# Mutating a minibinder against Peptoniphilus RnfG

The target was a predicted NADH:ubiquinone oxidoreductase subunit, RnfG, from Peptoniphilus, possibly just one domain of it.

Target sequence: MKKMAALGATALLAFTLAACGNGAIYKDGTYTGEAPGYDPENPIKVEVTVADGKLSDIQILNHGESVDKIPQAQDALDTLPGAIVKKGSTDIDGVSGATKTSGGIKSAVDAALSEAK

Starting binder, 93 residues: SILSEEQRDIFVELIAEFRKFQRRVLQELRKKPGYSLELEEKVQEAFRKELNAFLREFKEYAKIIKDPKALRKEMRKVLKRQMKKLEEKFLNQ

The site lay mostly on target strands, covering Gly29 to Thr32, Glu47, Thr49 to Ala51, Lys54 to Asp57, Gln59, Leu61 and Asn62, with Asp28 and Asp52 in loops. The binder met it with an N-terminal loop and two helices.

All structures and binding outcomes here were computed, and none was measured. Each mutant was made from, and compared with, the best design so far, called the template.

## 1. p.Arg8Trp and p.Arg48Leu

Binder Arg8, in helix 1, lay against target Lys54 and hydrogen-bonded to Ser56 and the Leu55 backbone. Binder Arg48, in helix 2, hydrogen-bonded to target Thr30, including its backbone, and rested on Glu47.

The pair was predicted to be very harmful, and no reliable complex emerged. Replacing long, charged hydrogen-bond donors with hydrophobic groups probably suited this polar surface poorly, though the two effects could not be separated.

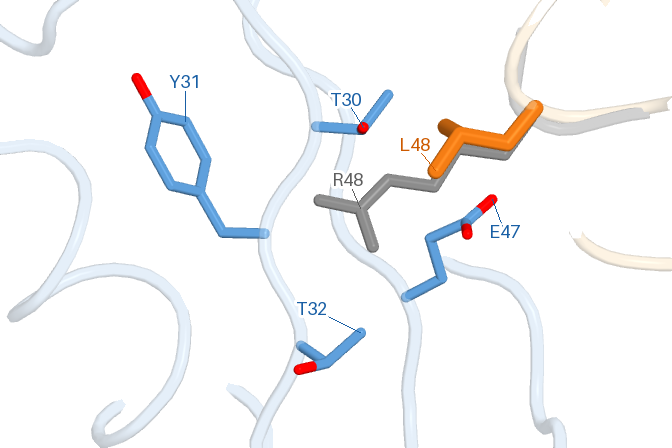
Binder p.Arg48Leu overlaid on the template's pose near target Thr30 and Glu47, with the old side chain gray, the new one orange and target residues blue. Here and below, any dashes link polar atoms that lie close in one sampled model; some don't hold up in repeat predictions, and the text doesn't count them.

## 2. p.Gln44Ser

Gln44, in the binder's helix 2, only grazed target Leu61.

Predicted affinity was about unchanged, and the template stayed. Serine made no lasting target contact, while binder Arg48 settled against target Thr30. The glancing touch had apparently contributed little.

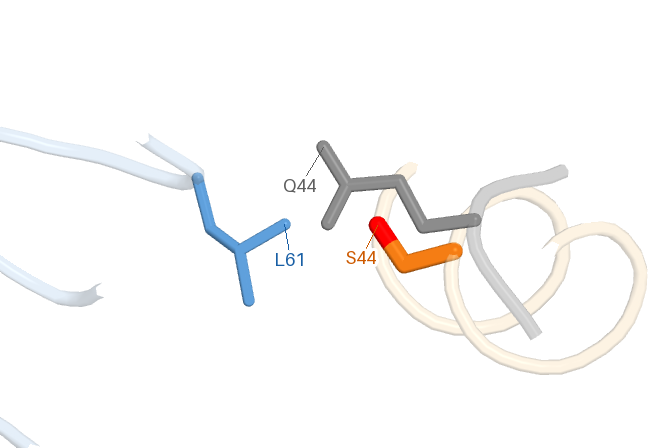
Binder p.Gln44Ser beside target Leu61.

## 3. p.Ala16Gly

Binder Ala16 sat in helix 1 without any persistent target contact.

Removing its methyl group was predicted to be helpful, and this mutant became the template. Gly16 did not reach the target either, but binder Arg48 now leaned on target Thr30, and binder Asn52 gained a hydrogen bond to that residue's backbone. Glycine usually destabilizes helices, so a subtle repositioning was only a tentative explanation.

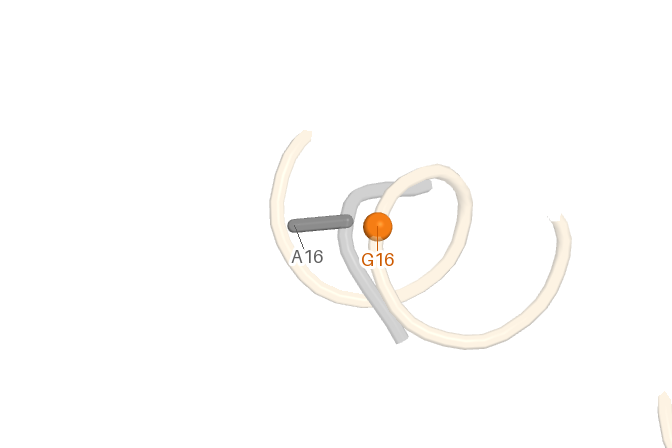
Binder p.Ala16Gly, with no target residue close enough to draw.

## 4. p.Arg48Gln

Binder Arg48 hydrogen-bonded to the side chain and backbone of target Thr30 and lay against both Thr30 and Glu47.

With glutamine, predicted affinity was much lower. Gln48 kept those same contacts, so they did not explain the drop. The likeliest missing ingredient was arginine's positive charge near the acidic Glu47.

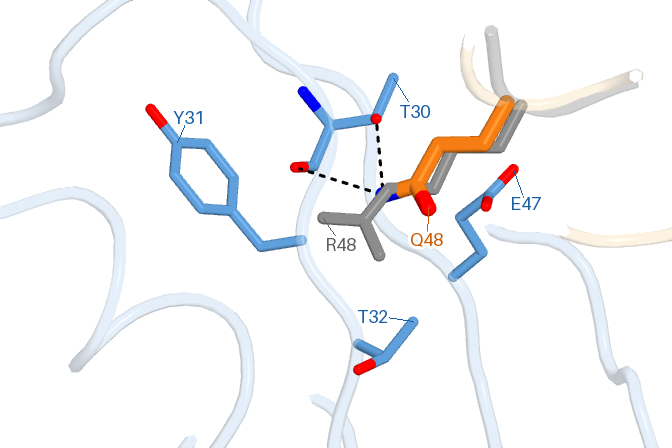
Binder p.Arg48Gln near target Thr30, Tyr31, Thr32 and Glu47.

## 5. p.Glu40Ala and p.Leu55Tyr

Both positions were in the binder's helix 2. Glu40 brushed target Leu61, and Leu55 nestled against target Asp28 and Ala51.

Together the mutations were predicted to be strongly harmful. Ala40 lost touch with the target, while Tyr55 kept leucine's contacts and added hydrogen bonds to Asp28 and the Asp52 backbone. Elsewhere, new polar contacts formed, but binder Arg8 lost its bond to target Ser56, binder Phe11 left Thr49, and binder Arg48 released the Thr30 backbone. The bulky ring may have displaced the helices, although Ala40 could have contributed.

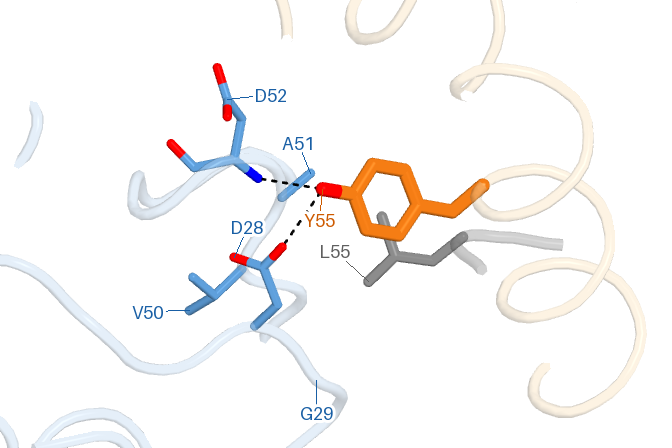
Binder p.Leu55Tyr near target Asp28, Ala51 and Asp52.

## 6. p.Arg48Leu

This time binder Arg48, the partner of target Thr30 and Glu47, was changed to leucine alone.

Predicted affinity fell sharply, and the binder could not be placed with confidence. Leucine offers neither charge nor side-chain hydrogen bonds. That loss might have been enough to account for mutant 1 as well.

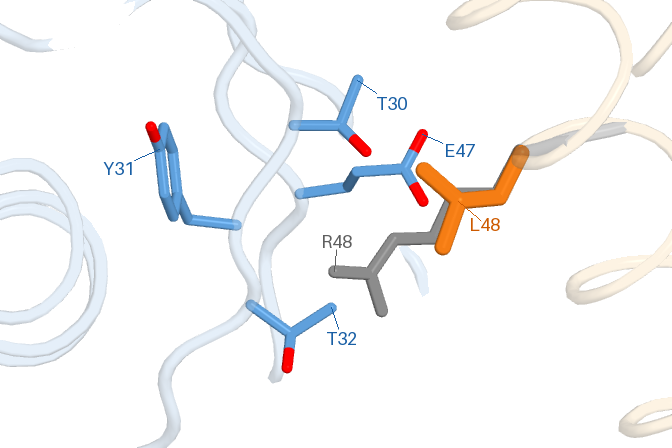
Binder p.Arg48Leu overlaid on the template's pose near target Thr30 and Glu47.

## 7. p.Leu55Phe

Binder Leu55, which rested on target Asp28 and Ala51, was exchanged for an aromatic residue with no hydroxyl.

The swap was predicted to be very harmful. Phe55 lay against Ala51 and Asp52, and the pose shifted. Binder Arg19 and Gln22 gained hydrogen bonds to target Gln59, and binder Arg48 a salt bridge to Glu47. As with tyrosine, however, Arg48 lost the Thr30 backbone and binder Phe11 lost Thr49, suggesting that a ring was too large here.

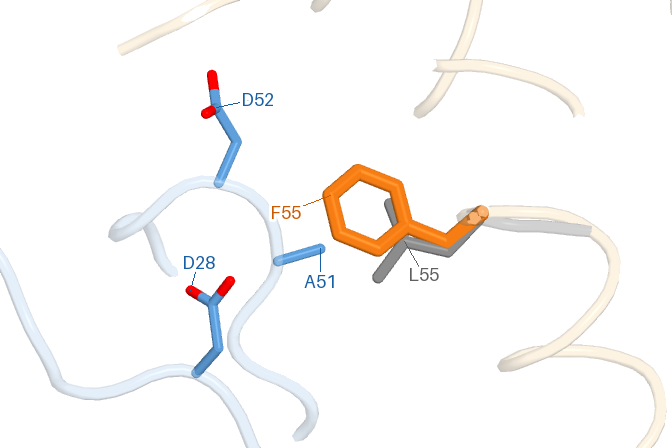
Binder p.Leu55Phe near target Asp28, Ala51 and Asp52, with the old binder overlaid on the new pose.

## 8. p.Ile2Tyr and p.Arg8Trp

Ile2, in the binder's N-terminal loop, made a backbone hydrogen bond to target Asp52. Binder Arg8 touched target Lys54 and bonded to Ser56 and the Leu55 backbone.

This mutant had far lower predicted affinity and no dependable pose. Tyrosine could in principle have kept a backbone bond, which made Trp8 the likelier cause, but neither mutation was tested alone.

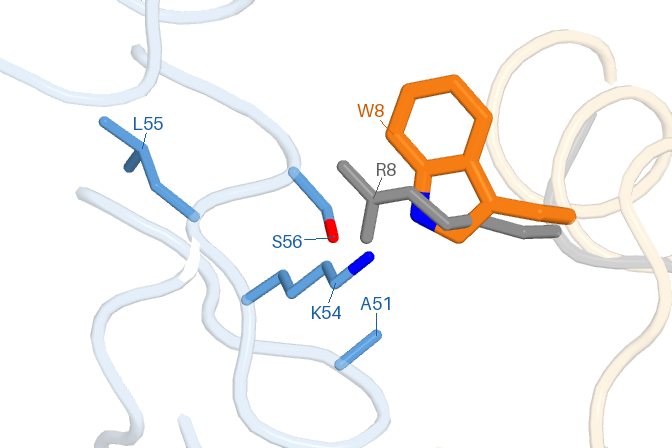
Binder p.Arg8Trp overlaid on the template's pose near target Ala51, Lys54, Leu55 and Ser56.

## 9. p.Arg48His

Histidine replaced binder Arg48, which spanned target Thr30 and Glu47 and reached the Thr30 backbone.

Predicted affinity was lower. His48 touched and hydrogen-bonded to both residues but missed the backbone, while binder Leu55 picked up target Gly29. Being shorter and mostly neutral, histidine probably supplied only part of what arginine did.

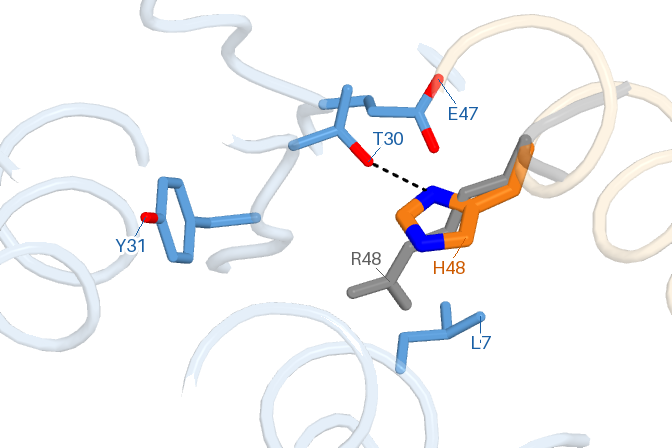
Binder p.Arg48His near target Thr30, Tyr31 and Glu47, with the old binder overlaid on the new pose.

## 10. p.Glu40Gln and p.Gln44Asn

Binder Glu40 made only marginal contact with target Leu61. One helical turn away, Gln44 now lay against Leu61 and hydrogen-bonded to its backbone.

The combination was predicted to be helpful and was carried forward. Gln40 hydrogen-bonded to the Leu61 backbone and to target Asn62, while the shorter Asn44 still touched Leu61. An amide can donate hydrogen bonds where a carboxylate cannot, which may explain the gain, but the credit belonged to the pair.

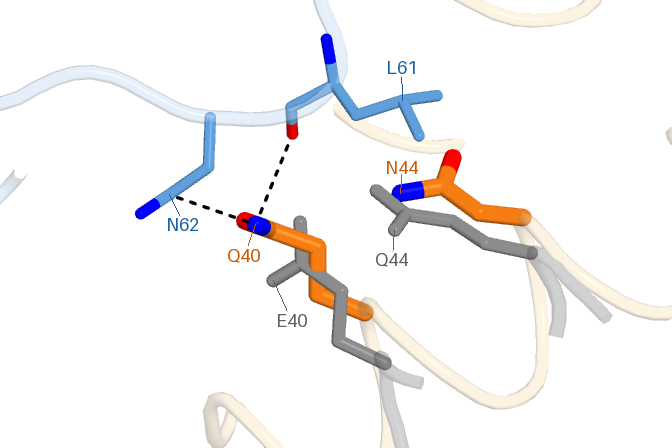
Binder p.Gln44Asn and p.Glu40Gln beside target Leu61 and Asn62.

## 11. p.Ile15Val

Binder Ile15, in helix 1, pressed against target Asp57.

Valine gave higher predicted affinity and joined the template. It touched the same residue, so the contacts offered no clear explanation. Perhaps a smaller nonpolar group sat more comfortably beside the aspartate.

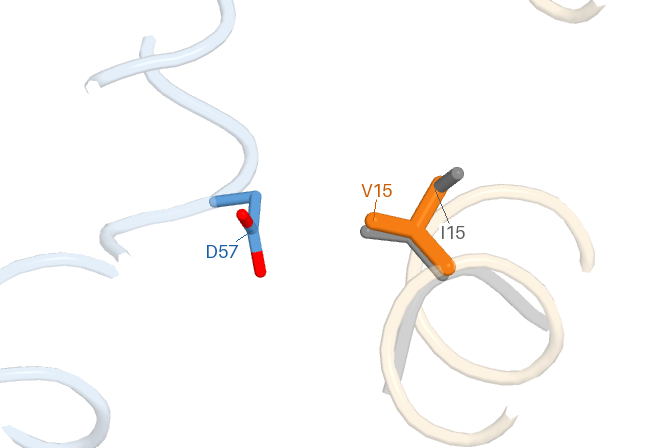
Binder p.Ile15Val beside target Asp57.

## 12. p.Arg48His

Histidine was tried again on the updated template, where binder Arg48 formed a salt bridge with target Glu47 alongside its Thr30 bonds.

Here the mutation was predicted to be very harmful. His48 again bonded to Thr30 and Glu47, but without the salt bridge or backbone bond. Binder Asn52 reached the Thr30 backbone and binder Leu55 gained contacts, evidently without compensating. The larger penalty might have reflected having a salt bridge to lose.

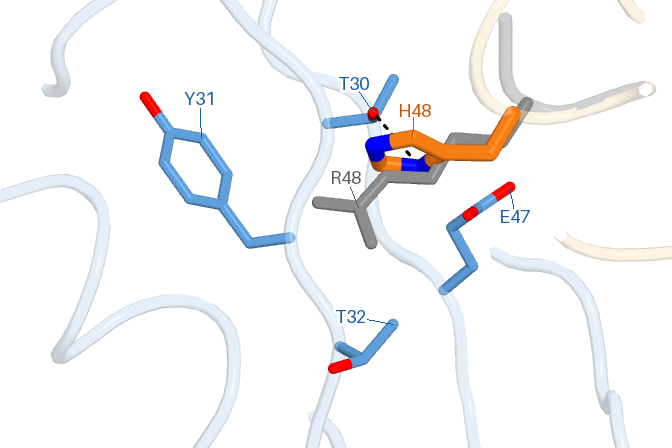
Binder p.Arg48His near target Thr30, Tyr31, Thr32 and Glu47.

## 13. p.Asn52Ser and p.Lys59Arg

In helix 2, binder Asn52 touched and hydrogen-bonded to target Thr30, and binder Lys59 formed a salt bridge with target Asp28.

Predicted affinity dropped steeply. Arg59 preserved the salt bridge, but Ser52 scarcely reached Thr30, and binder Arg48 lost its hydrogen bonds there too. This pointed toward Asn52 supporting the Thr30 network, without clearing Arg59.

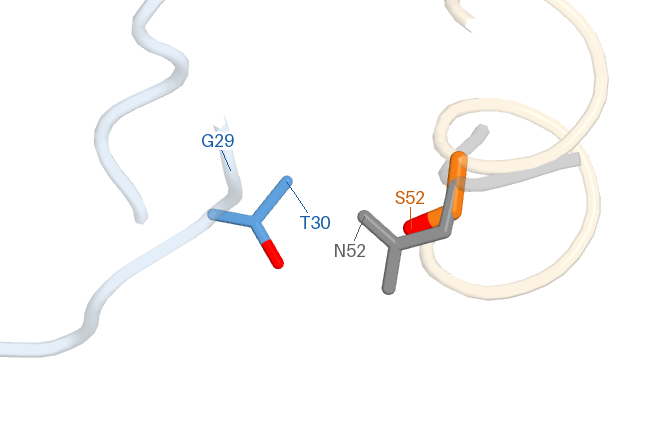
Binder p.Asn52Ser near target Gly29 and Thr30.

## 14. p.Arg48Ile

Isoleucine took the place of binder Arg48, with its hydrogen bonds to target Thr30 and salt bridge to Glu47.

The change was predicted to be severely harmful, leaving no credible binding pose. Like leucine, this hydrocarbon side chain presumably left both polar partners unsatisfied.

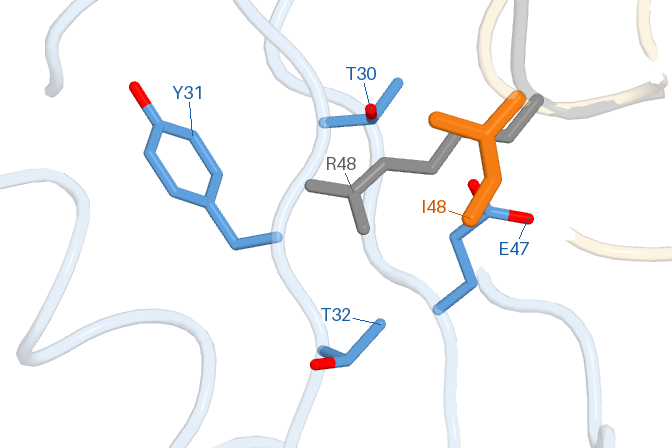
Binder p.Arg48Ile near target Thr30, Tyr31, Thr32 and Glu47.

## 15. p.Gln22Ala

Gln22, in the binder's helix 1, lightly touched target Gln59 and Leu61.

Trimming it to alanine made predicted affinity much lower, and the placement of the binder became uncertain. Such faint contacts did not explain so large an effect.

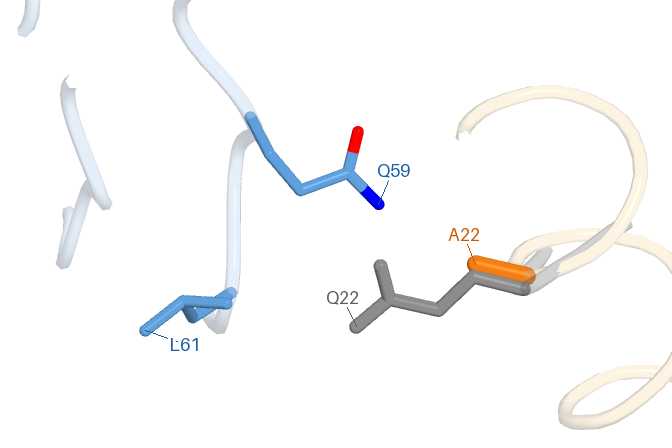
Binder p.Gln22Ala overlaid on the template's pose near target Gln59 and Leu61.

## 16. p.Leu55Gln

In this template, binder Leu55 made a hydrophobic contact with target Ala51.

Glutamine was predicted to be harmful, though less so than phenylalanine had been. It traded that contact for a hydrogen bond to the target's Val50 backbone. Taken with the aromatic mutants, this suggested a spot suited to a moderately sized aliphatic side chain.

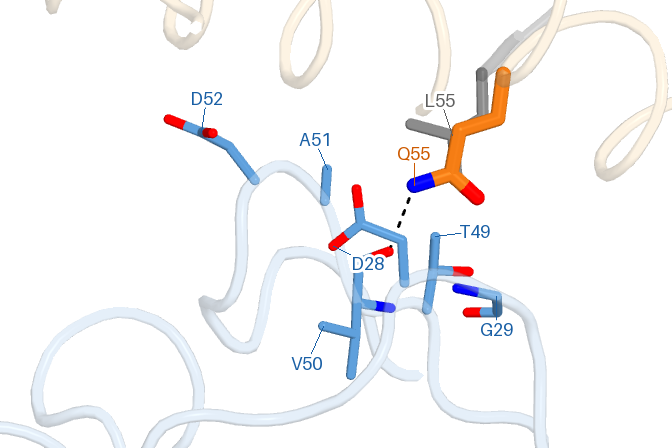
Binder p.Leu55Gln near target Asp28, Val50, Ala51 and Asp52.

## 17. p.Arg19Leu

From helix 1, binder Arg19 formed salt bridges with target Glu47 and Asp57 and lay against Gln59.

Leucine left predicted affinity far lower, with no trustworthy model of the complex. The neighbouring carboxylates probably needed a positive partner between them.

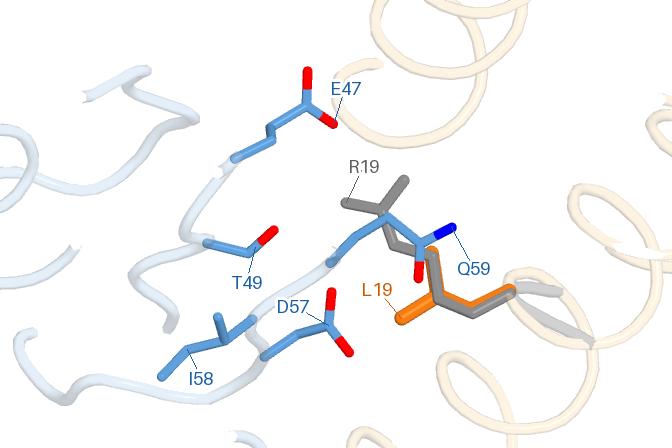
Binder p.Arg19Leu overlaid on the template's pose near target Glu47, Asp57 and Gln59.

## 18. p.Arg23Lys

Binder Arg23, a turn further along helix 1, hydrogen-bonded to target Gln59.

Lysine was predicted to be harmless but no improvement, so arginine stayed. Lys23 made no consistent target contact, implying that this peripheral bond was dispensable.

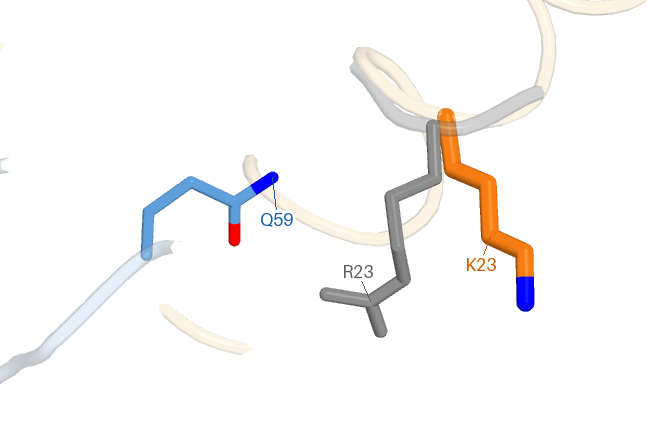
Binder p.Arg23Lys beside target Gln59.

## 19. p.Arg8Glu and p.Val15Gln

Binder Arg8 bonded to target Ser56 and the Leu55 backbone, despite sitting close to the similarly charged Lys54. Binder Val15 rested on target Asp57.

These mutations were predicted to be highly harmful. Glu8 gained a salt bridge with Lys54, but gave up arginine's hydrogen bonds and sat near the negative Asp52. Gln15 kept Asp57 and bonded to Ser56, while binder Phe11 lost contact with target Thr49 and Ser56. The new polar contacts apparently did not repay those losses, and either mutation could have been responsible.

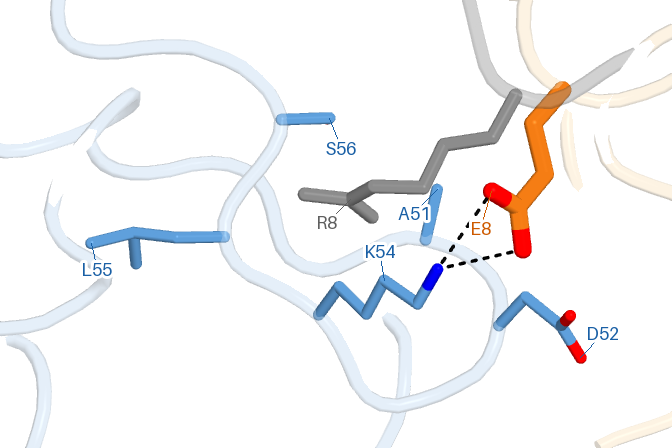
Binder p.Arg8Glu near target Asp52, Lys54, Leu55 and Ser56.

## What this target wants from a binder

The best design was mutant 11, carrying p.Ile15Val, p.Ala16Gly, p.Glu40Gln and p.Gln44Asn. Its interface was confidently modelled, and its predicted affinity was much higher than the starting binder's.

Final sequence: SILSEEQRDIFVELVGEFRKFQRRVLQELRKKPGYSLELQEKVNEAFRKELNAFLREFKEYAKIIKDPKALRKEMRKVLKRQMKKLEEKFLNQ

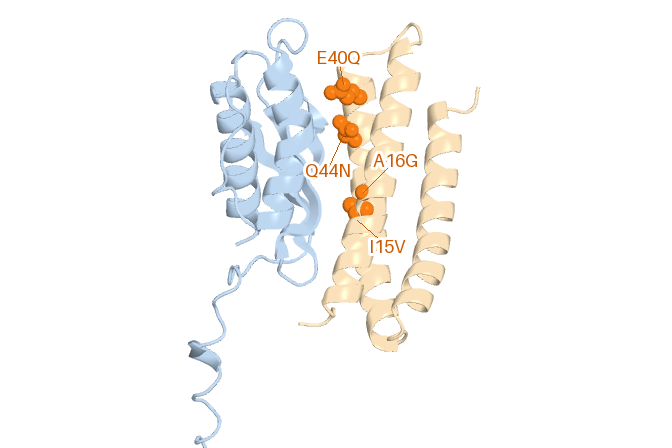
The final complex, with the target pale blue, the binder pale orange and side chains that differ from the start as orange spheres.

The predictions favored long, positive side chains at the target's acidic patch: binder Arg19 between Glu47 and Asp57, and binder Arg48 spanning Glu47 and Thr30. On evidence from double mutants, they also favored keeping binder Asn52 at Thr30 and binder Arg8 at Ser56 and the Leu55 backbone. Binder Lys59 paired with target Asp28, and the N-terminal loop held target Asp52.

The preferred nonpolar contacts were modest in size, with binder Val15 on target Asp57 and binder Leu55 on Ala51, alongside the untested Phe11 over Thr49, Ala51 and Ser56. Near target Leu61 and Asn62, the binder amides Gln40 and Asn44 were favored as a pair. Binder Gly16 and Gln22 were also preferred to alanine, for unclear reasons.

The predictions argued against hydrophobic or neutral replacements for binder Arg48, leucine at 19, and rings or glutamine at 55. New hydrogen bonds were repeatedly a poor trade when the established contacts around target Thr30, Thr49 and Ser56 were lost.